The target was a phage tail assembly chaperone from Treponema, possibly a single domain of the full protein. Its site combined a strand surface and adjoining loops, rich in hydrophobic and aromatic residues, with helices bearing methionines and aspartates.

Target sequence: MDEEKETSEDAKPDYSGVVFAGTKDGENYGFYLPDSVLDEDGTIGLSDFVILTNAEHMALMDGQSAGKVITFHKGEKPTLEDPPPPSDEEIAERVRRERDALIEAVQWRIQRYEQQSALGLETTDSTEVYETILVYVQELRDLPSQSGFPRDVVFPVLAV

Starting design, a 75-residue minibinder: MSREEEFAYRYRRIRAAFQELHEEFGDEFTEEDLEYELKIFMSLQFPDLEEFERSLERYVDKLRRKLEEKRRARQ

In silico complex, binder last:
Amino acid sequence: MDEEKETSEDAKPDYSGVVFAGTKDGENYGFYLPDSVLDEDGTIGLSDFVILTNAEHMALMDGQSAGKVITFHKGEKPTLEDPPPPSDEEIAERVRRERDALIEAVQWRIQRYEQQSALGLETTDSTEVYETILVYVQELRDLPSQSGFPRDVVFPVLAV
Amino acid sequence: MSREEEFAYRYRRIRAAFQELHEEFGDEFTEEDLEYELKIFMSLQFPDLEEFERSLERYVDKLRRKLEEKRRARQ
Repeated sequence: MDEEKETSEDAKPDYSGVVFAGTKDGENYGFYLPDSVLDEDGTIGLSDFVILTNAEHMALMDGQSAGKVITFHKGEKPTLEDPPPPSDEEIAERVRRERDALIEAVQWRIQRYEQQSALGLETTDSTEVYETILVYVQELRDLPSQSGFPRDVVFPVLAV
Repeated sequence: MSREEEFAYRYRRIRAAFQELHEEFGDEFTEEDLEYELKIFMSLQFPDLEEFERSLERYVDKLRRKLEEKRRARQ
């Protein structure tokens, strides 16, 4: 659906069915309706914006939905590019979060065994299983010490 | 209002506005048309919520007029 342009002068262009791509502040690039960027006489600093049809705009949005990144260019139409790969720091953070979640997931079994033992009760997990869980947690704690950390880590697997 | 809350608010407001048009105009403004307009409007920049609301209102009013013309032309 085209947006009808507000008229103020006989010579003003019709901006129905378009969006403007650019920046109002030199830092935050995006898509704008004509009404958001045109001044009273229907003009703007065109070096800061380019005009896209709705079809061109939607093609960029579809590409973004498919995993591409919209890259804005001063004075040119935006392009679709592959996303940048994550940094080592970003990958390390992801590994640490996964490690912490795995440790948390088994804490209740460790606590139960230790509480039952302290009370002299028969433990639900055997001592062998309990010790396997402890080794598993220690291997998780040691992930950042693996030579392949952060990109080529090997996560331990708990079979019990 | 947090960024996540503001995003959700804008989504609901836009969807509600276009849902009303779909309910009112049916064949002239289908569910597919609604999804198209929603995608366009969600991608737009606005300096604040006040400008968002005014722009949404103007956009919907213009769209309604076009839909009324489309319906009349088909009868």

All structures were computed, and every statement about binding rested on a prediction for the modelled interface, not on a measurement.

The starting binder laid its second helix against the target helix carrying H57, M58 and M61. The following loop ran along target G30 to L33, and the third helix reached target L33 and D35. Each round substituted binder residues in the best design so far.

In round 1, the predicted effect of K to W at position 62 on binding was strongly negative. The lysine, in the third helix, had formed a salt bridge with target D35, and the variant had no reliable placement on the target. A bulky, neutral indole cannot pair with a carboxylate as lysine does, which may explain the loss. The starting design was retained.

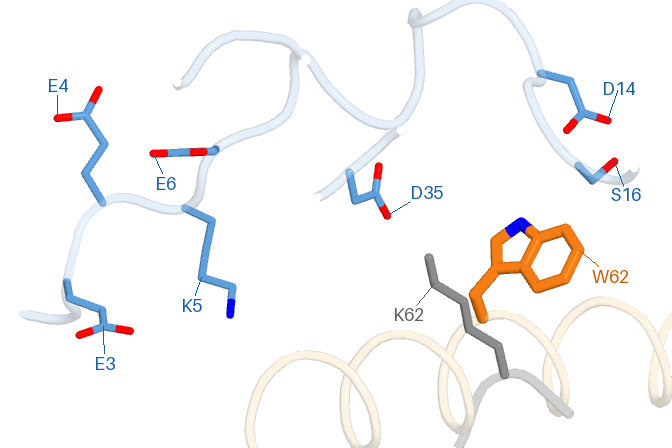
K to W at binder position 62 near target D35, with the old side chain in gray, the new one in orange and target residues in blue. Only one of the repeated predictions is pictured each time, with dashes for its possible hydrogen bonds; a bond that most other predictions lack is treated as absent in the text.

Round 2 combined E to N at position 37 with L to Q at position 44, and the variant was predicted to bind far more loosely. Binder E37, in the second helix, had no persistent target contact, whereas the loop residue L44 had rested against target F31, Y32 and L33. No dependable complex emerged. A polar amide on this hydrophobic patch was the likelier cause, although the substitutions were not separated. Neither was kept.

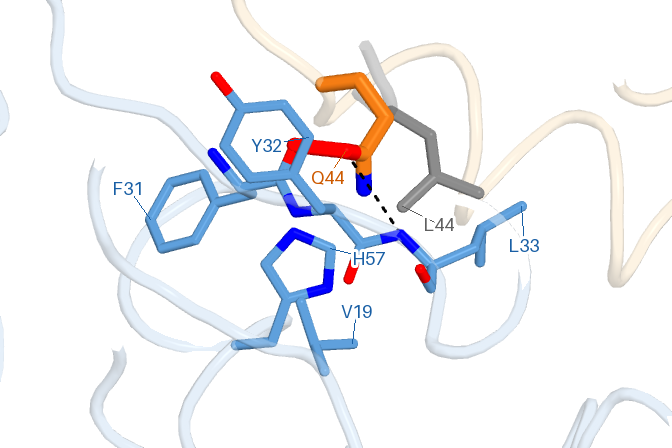
L to Q at binder position 44, with target V19, F31, Y32, L33 and H57.

Predicted binding after round 3, S to L at position 43 with E to Y at position 51, was sharply reduced. Binder S43, in the second helix, had hydrogen-bonded to target H57 and touched M61, while E51, in the third, had no lasting contact. The variant could not be placed with confidence and was dropped. Leucine lacks the hydroxyl and needs more room, but the tyrosine may also have contributed.

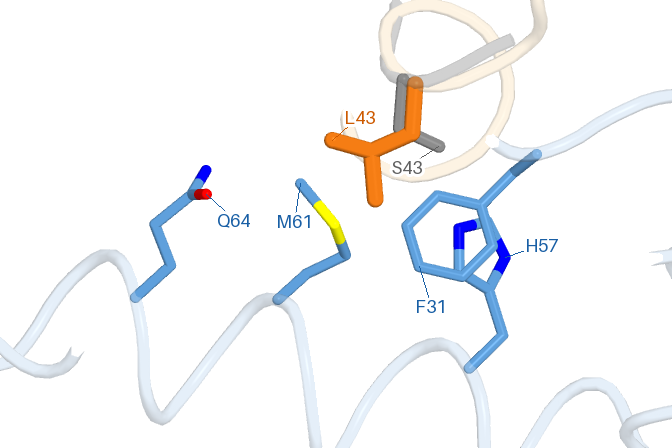
S to L at binder position 43, overlaid on the earlier design's pose, with target F31, H57, M61 and Q64.

In round 4, S to Y at position 43 with K to V at position 66 had a strongly negative predicted effect. Binder K66, in the third helix, had not engaged the target consistently, and the variant's position was unresolved. Tyrosine has a hydroxyl, but holds it much farther from the backbone than serine does. With round 3, this suggested limited space beside target H57 and M61, though neither round isolated position 43. The pair was discarded.

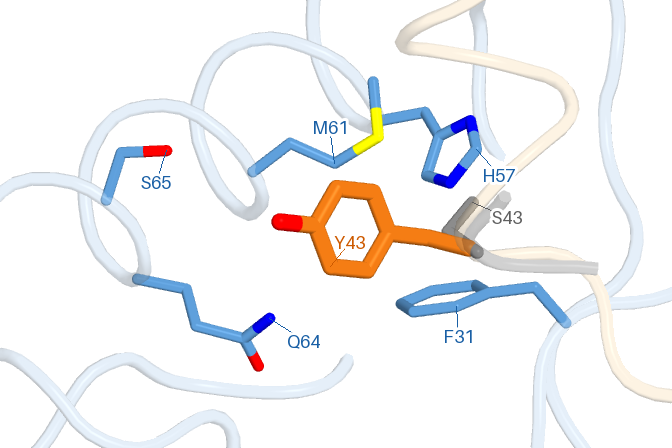
S to Y at binder position 43, with target F31, H57, M61, Q64 and S65.

The round 5 variant, Q to P at position 45, was expected to bind much more weakly. This loop glutamine had lain against target G30 and Y32 and made a backbone-to-backbone hydrogen bond with F31. Proline has no amide hydrogen and restricts the backbone, so it probably disrupted pairing with the strand. No credible binding mode remained, and the glutamine stayed.

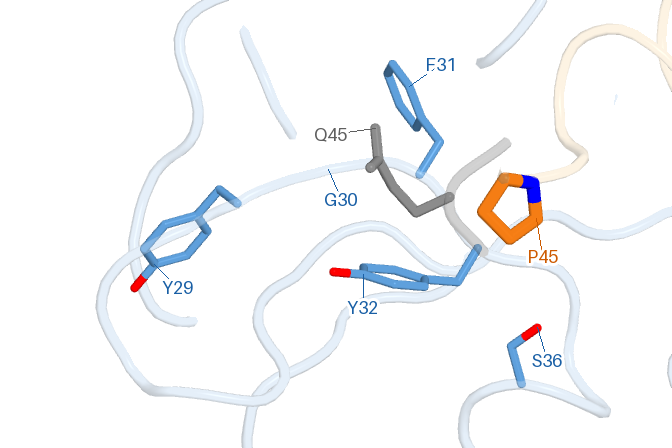
Q to P at binder position 45, with target Y29, G30, F31, Y32 and S36.

Computed binding after round 6, L to A at position 63, was essentially unchanged. Neither side chain at this third-helix position held a steady target contact, consistent with a minor role in recognition. Binder I40 gained a contact with target H57 without evident benefit, and the substitution was not carried forward.

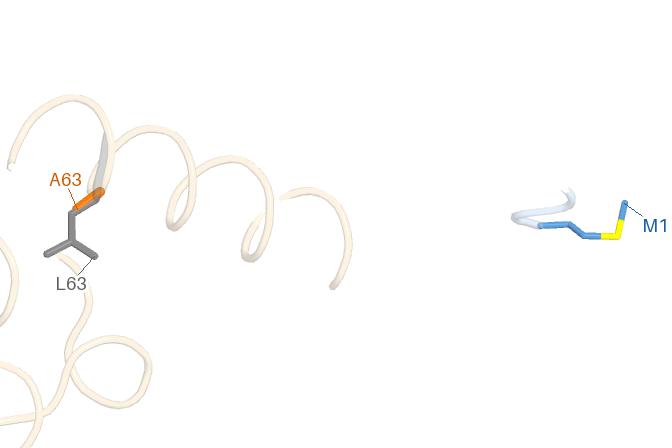
L to A at binder position 63, with target M1.

In round 7, the predicted effect of Y to V at position 59 was negative. The tyrosine had reached from the third helix to target L33, and the valine variant lacked a well-defined pose. Valine is shorter and less favorable in helices, so either lost packing or a weakened helix could have been responsible. The tyrosine was retained.

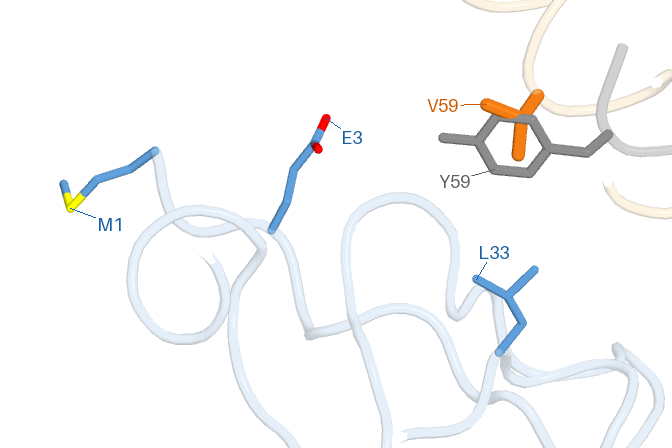
Y to V at binder position 59, with target M1, E3 and L33.

Round 8 paired F to W at position 41 with K to R at position 66, giving a binder predicted to be looser than the best design so far. Binder F41, in the second helix, had packed against target L33, while K66 had no stable partner. The modelled arrangement became uncertain, and both were set aside. Because arginine preserved the charge, a poor fit of the larger indole seemed the more plausible cause.

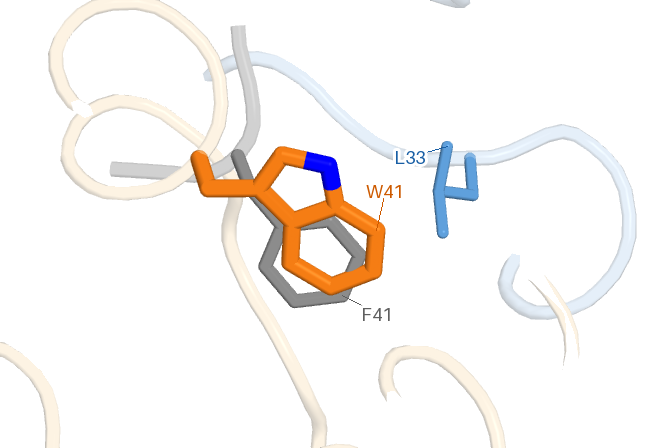
F to W at binder position 41, with target L33.

Predicted binding after round 9, L to F at position 44, was improved. The phenylalanine kept the leucine's contacts with target F31, Y32 and L33 and also reached V19 and H57, suggesting that a flat ring filled the hydrophobic space between strands and helix more completely. The binder shifted as well. Its Y36 gained a hydrogen bond to target D62 and its I40 met H57 and M61, while its K39 left target M58 and its Y59 left L33. This became the best design so far.

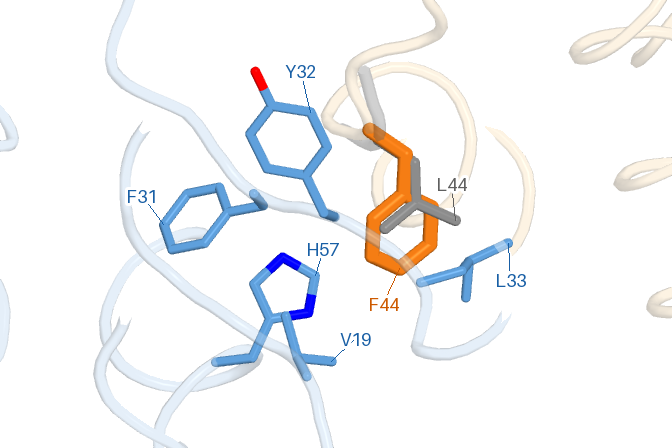
L to F at binder position 44, with target V19, F31, Y32, L33 and H57.

In round 10, F to I at position 41 had a negative effect on predicted binding. The phenylalanine had touched target L33, but isoleucine maintained no contact. Hydrophobicity alone was apparently insufficient, and together with round 8 this pointed to a preference for phenylalanine's size and shape. The substitution was rejected.

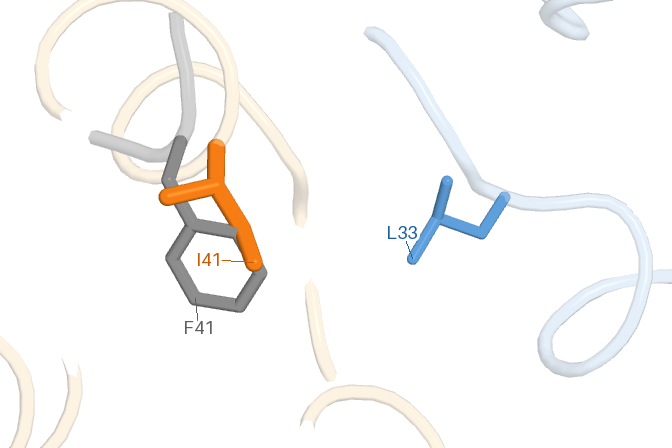
F to I at binder position 41, with target L33.

The round 11 variant, F to W at position 44 with E to R at position 51, was modelled as a far looser binder. Binder F44 had occupied the patch around target F31, and E51 had only grazed target D35 and S36. No trustworthy pose was obtained. Tryptophan may have exceeded the available space, although the charge reversal could not be excluded as a cause. Neither was adopted.

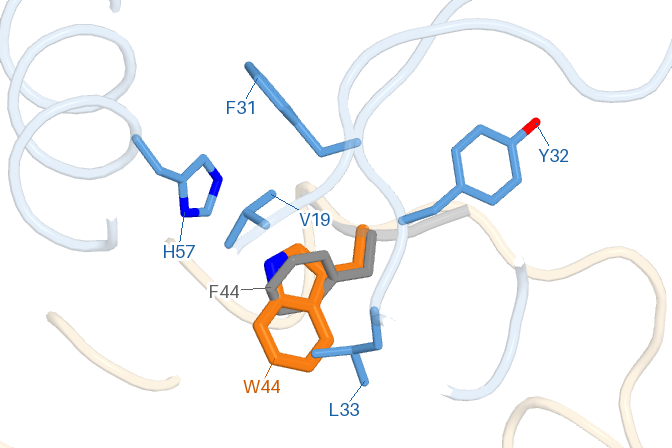
F to W at binder position 44, overlaid on the earlier design's pose, with target V19, F31, Y32, L33 and H57.

Expected binding after round 12, Y to F at position 36 with K to A at position 39, was reduced. In the second helix, Y36 had packed on target M58 and hydrogen-bonded to D62. Binder K39 had lain along target M61, with a salt bridge to D62 and a hydrogen bond to S65. Phenylalanine contacted M58 and D62 without the hydrogen bond, and alanine merely brushed M61. The lost polar interactions probably mattered, in unknown proportions, and both original residues were kept.

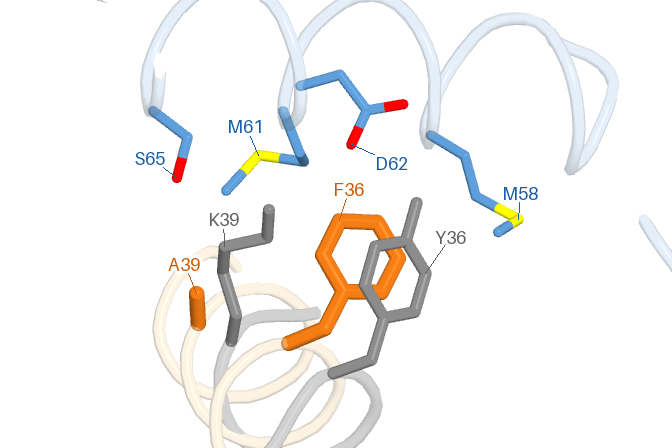
Y to F at binder position 36 and K to A at position 39, with target M58, M61, D62 and S65.

In round 13, the predicted effect of E to L at position 24 was positive. This position lay in the first helix, and neither residue made a sustained target contact, so the contacts did not explain the gain. An indirect effect on the binder's fold was possible. The leucine was carried forward.

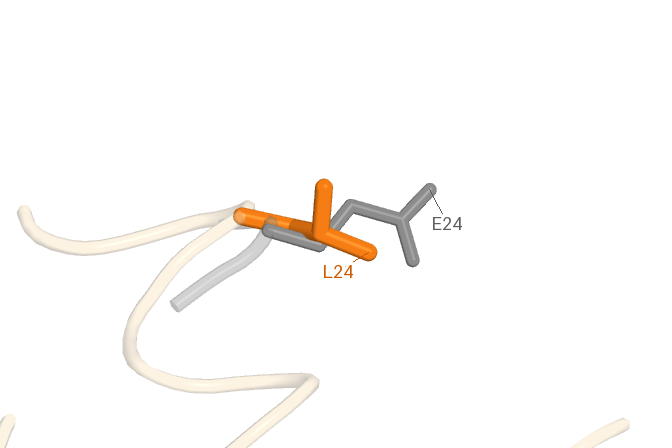
E to L at binder position 24, with no target residue close enough to be drawn.

Round 14 combined F to L at position 44 with K to I at position 66, and the variant was predicted to bind much more loosely. It gave up the ring that had spanned target V19, F31 to L33 and H57, and it did not dock convincingly. Leucine had supported a pose in the starting design, however, so replacing K66 may have contributed despite that residue's lack of regular target contact. Both were discarded.

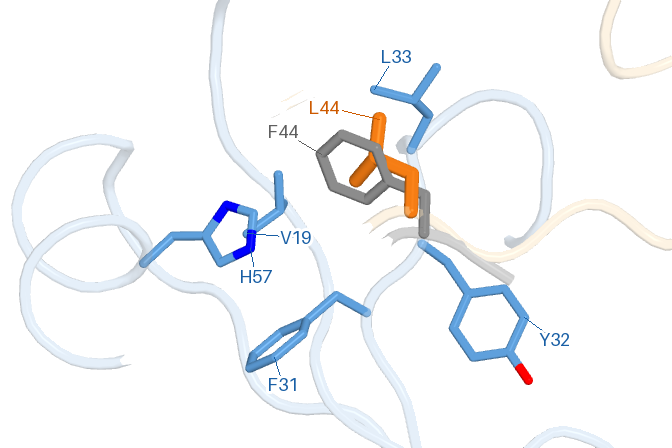
F to L at binder position 44, with target V19, F31, Y32, L33 and H57.

Predicted binding after round 15, Y to R at position 36, was reduced. Tyrosine had packed against target M58 and D62 and hydrogen-bonded to the latter. Arginine retained the M58 contact and formed a salt bridge with D62, but no longer packed against it. A flexible charged chain apparently did not make up for the rigid ring, perhaps because binder K39 already paired with that aspartate. The tyrosine stayed.

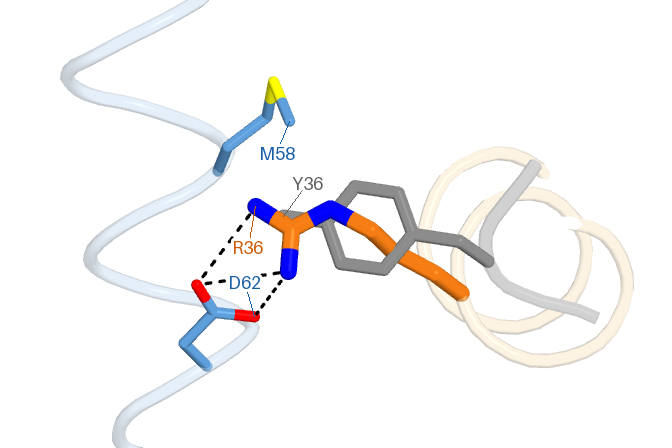
Y to R at binder position 36, with target M58 and D62.

The round 16 variant, Q to M at position 45 with P to E at position 47, was predicted to bind more tightly. Methionine preserved the loop's contacts with target G30 and Y32 and its backbone hydrogen bond with F31, while offering a less polar side chain. The proline had no steady partner, whereas glutamate formed a salt bridge with target K24. Either substitution could have helped, and both were kept.

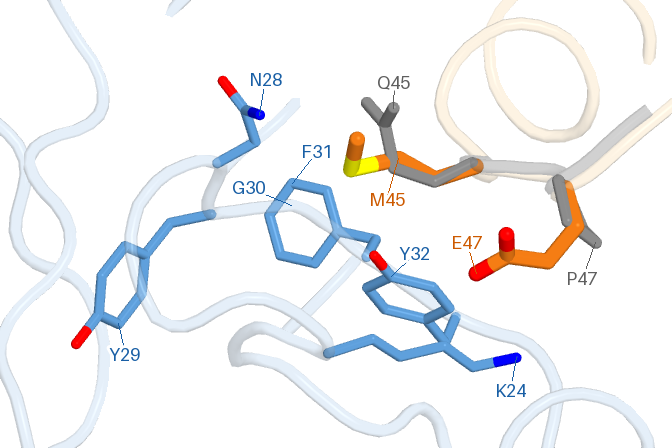
Q to M at binder position 45 and P to E at position 47, with target K24, G30, F31 and Y32.

This variant was the best overall, with a confidently modelled interface and far better predicted binding than the start. It carried L24, F44, M45 and E47.

Final design: MSREEEFAYRYRRIRAAFQELHELFGDEFTEEDLEYELKIFMSFMFEDLEEFERSLERYVDKLRRKLEEKRRARQ

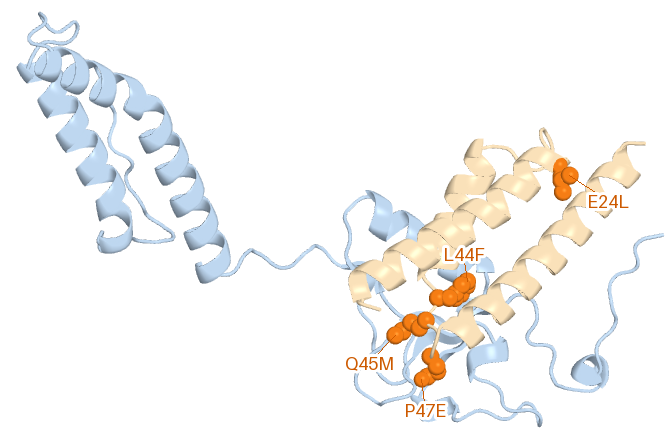
The final complex, with the target in pale blue, the binder in pale orange and side chains differing from the start as orange spheres.

The predictions favored an interface centered on the binder loop: phenylalanine at 44 against target V19, F31 to L33 and H57, a residue at 45 able to pair its backbone with F31, and F46 against L33. In the second helix, they favored tyrosine at 36 and lysine at 39 facing target D62, hydrophobic I40 against H57, M58 and M61, a small hydroxyl side chain at 43, and phenylalanine at 41. Around this core, the best design paired binder E47 with target K24, E51 with S36, and R58 with D35. The predictions disfavored proline at 45, arginine at 36, isoleucine at 41, valine at 59 and tryptophan at 62. With less certainty, because the substitutions came in pairs, they also disfavored bulk at 43, tryptophan at 41 or 44, a polar residue at 44, and replacement of binder K66.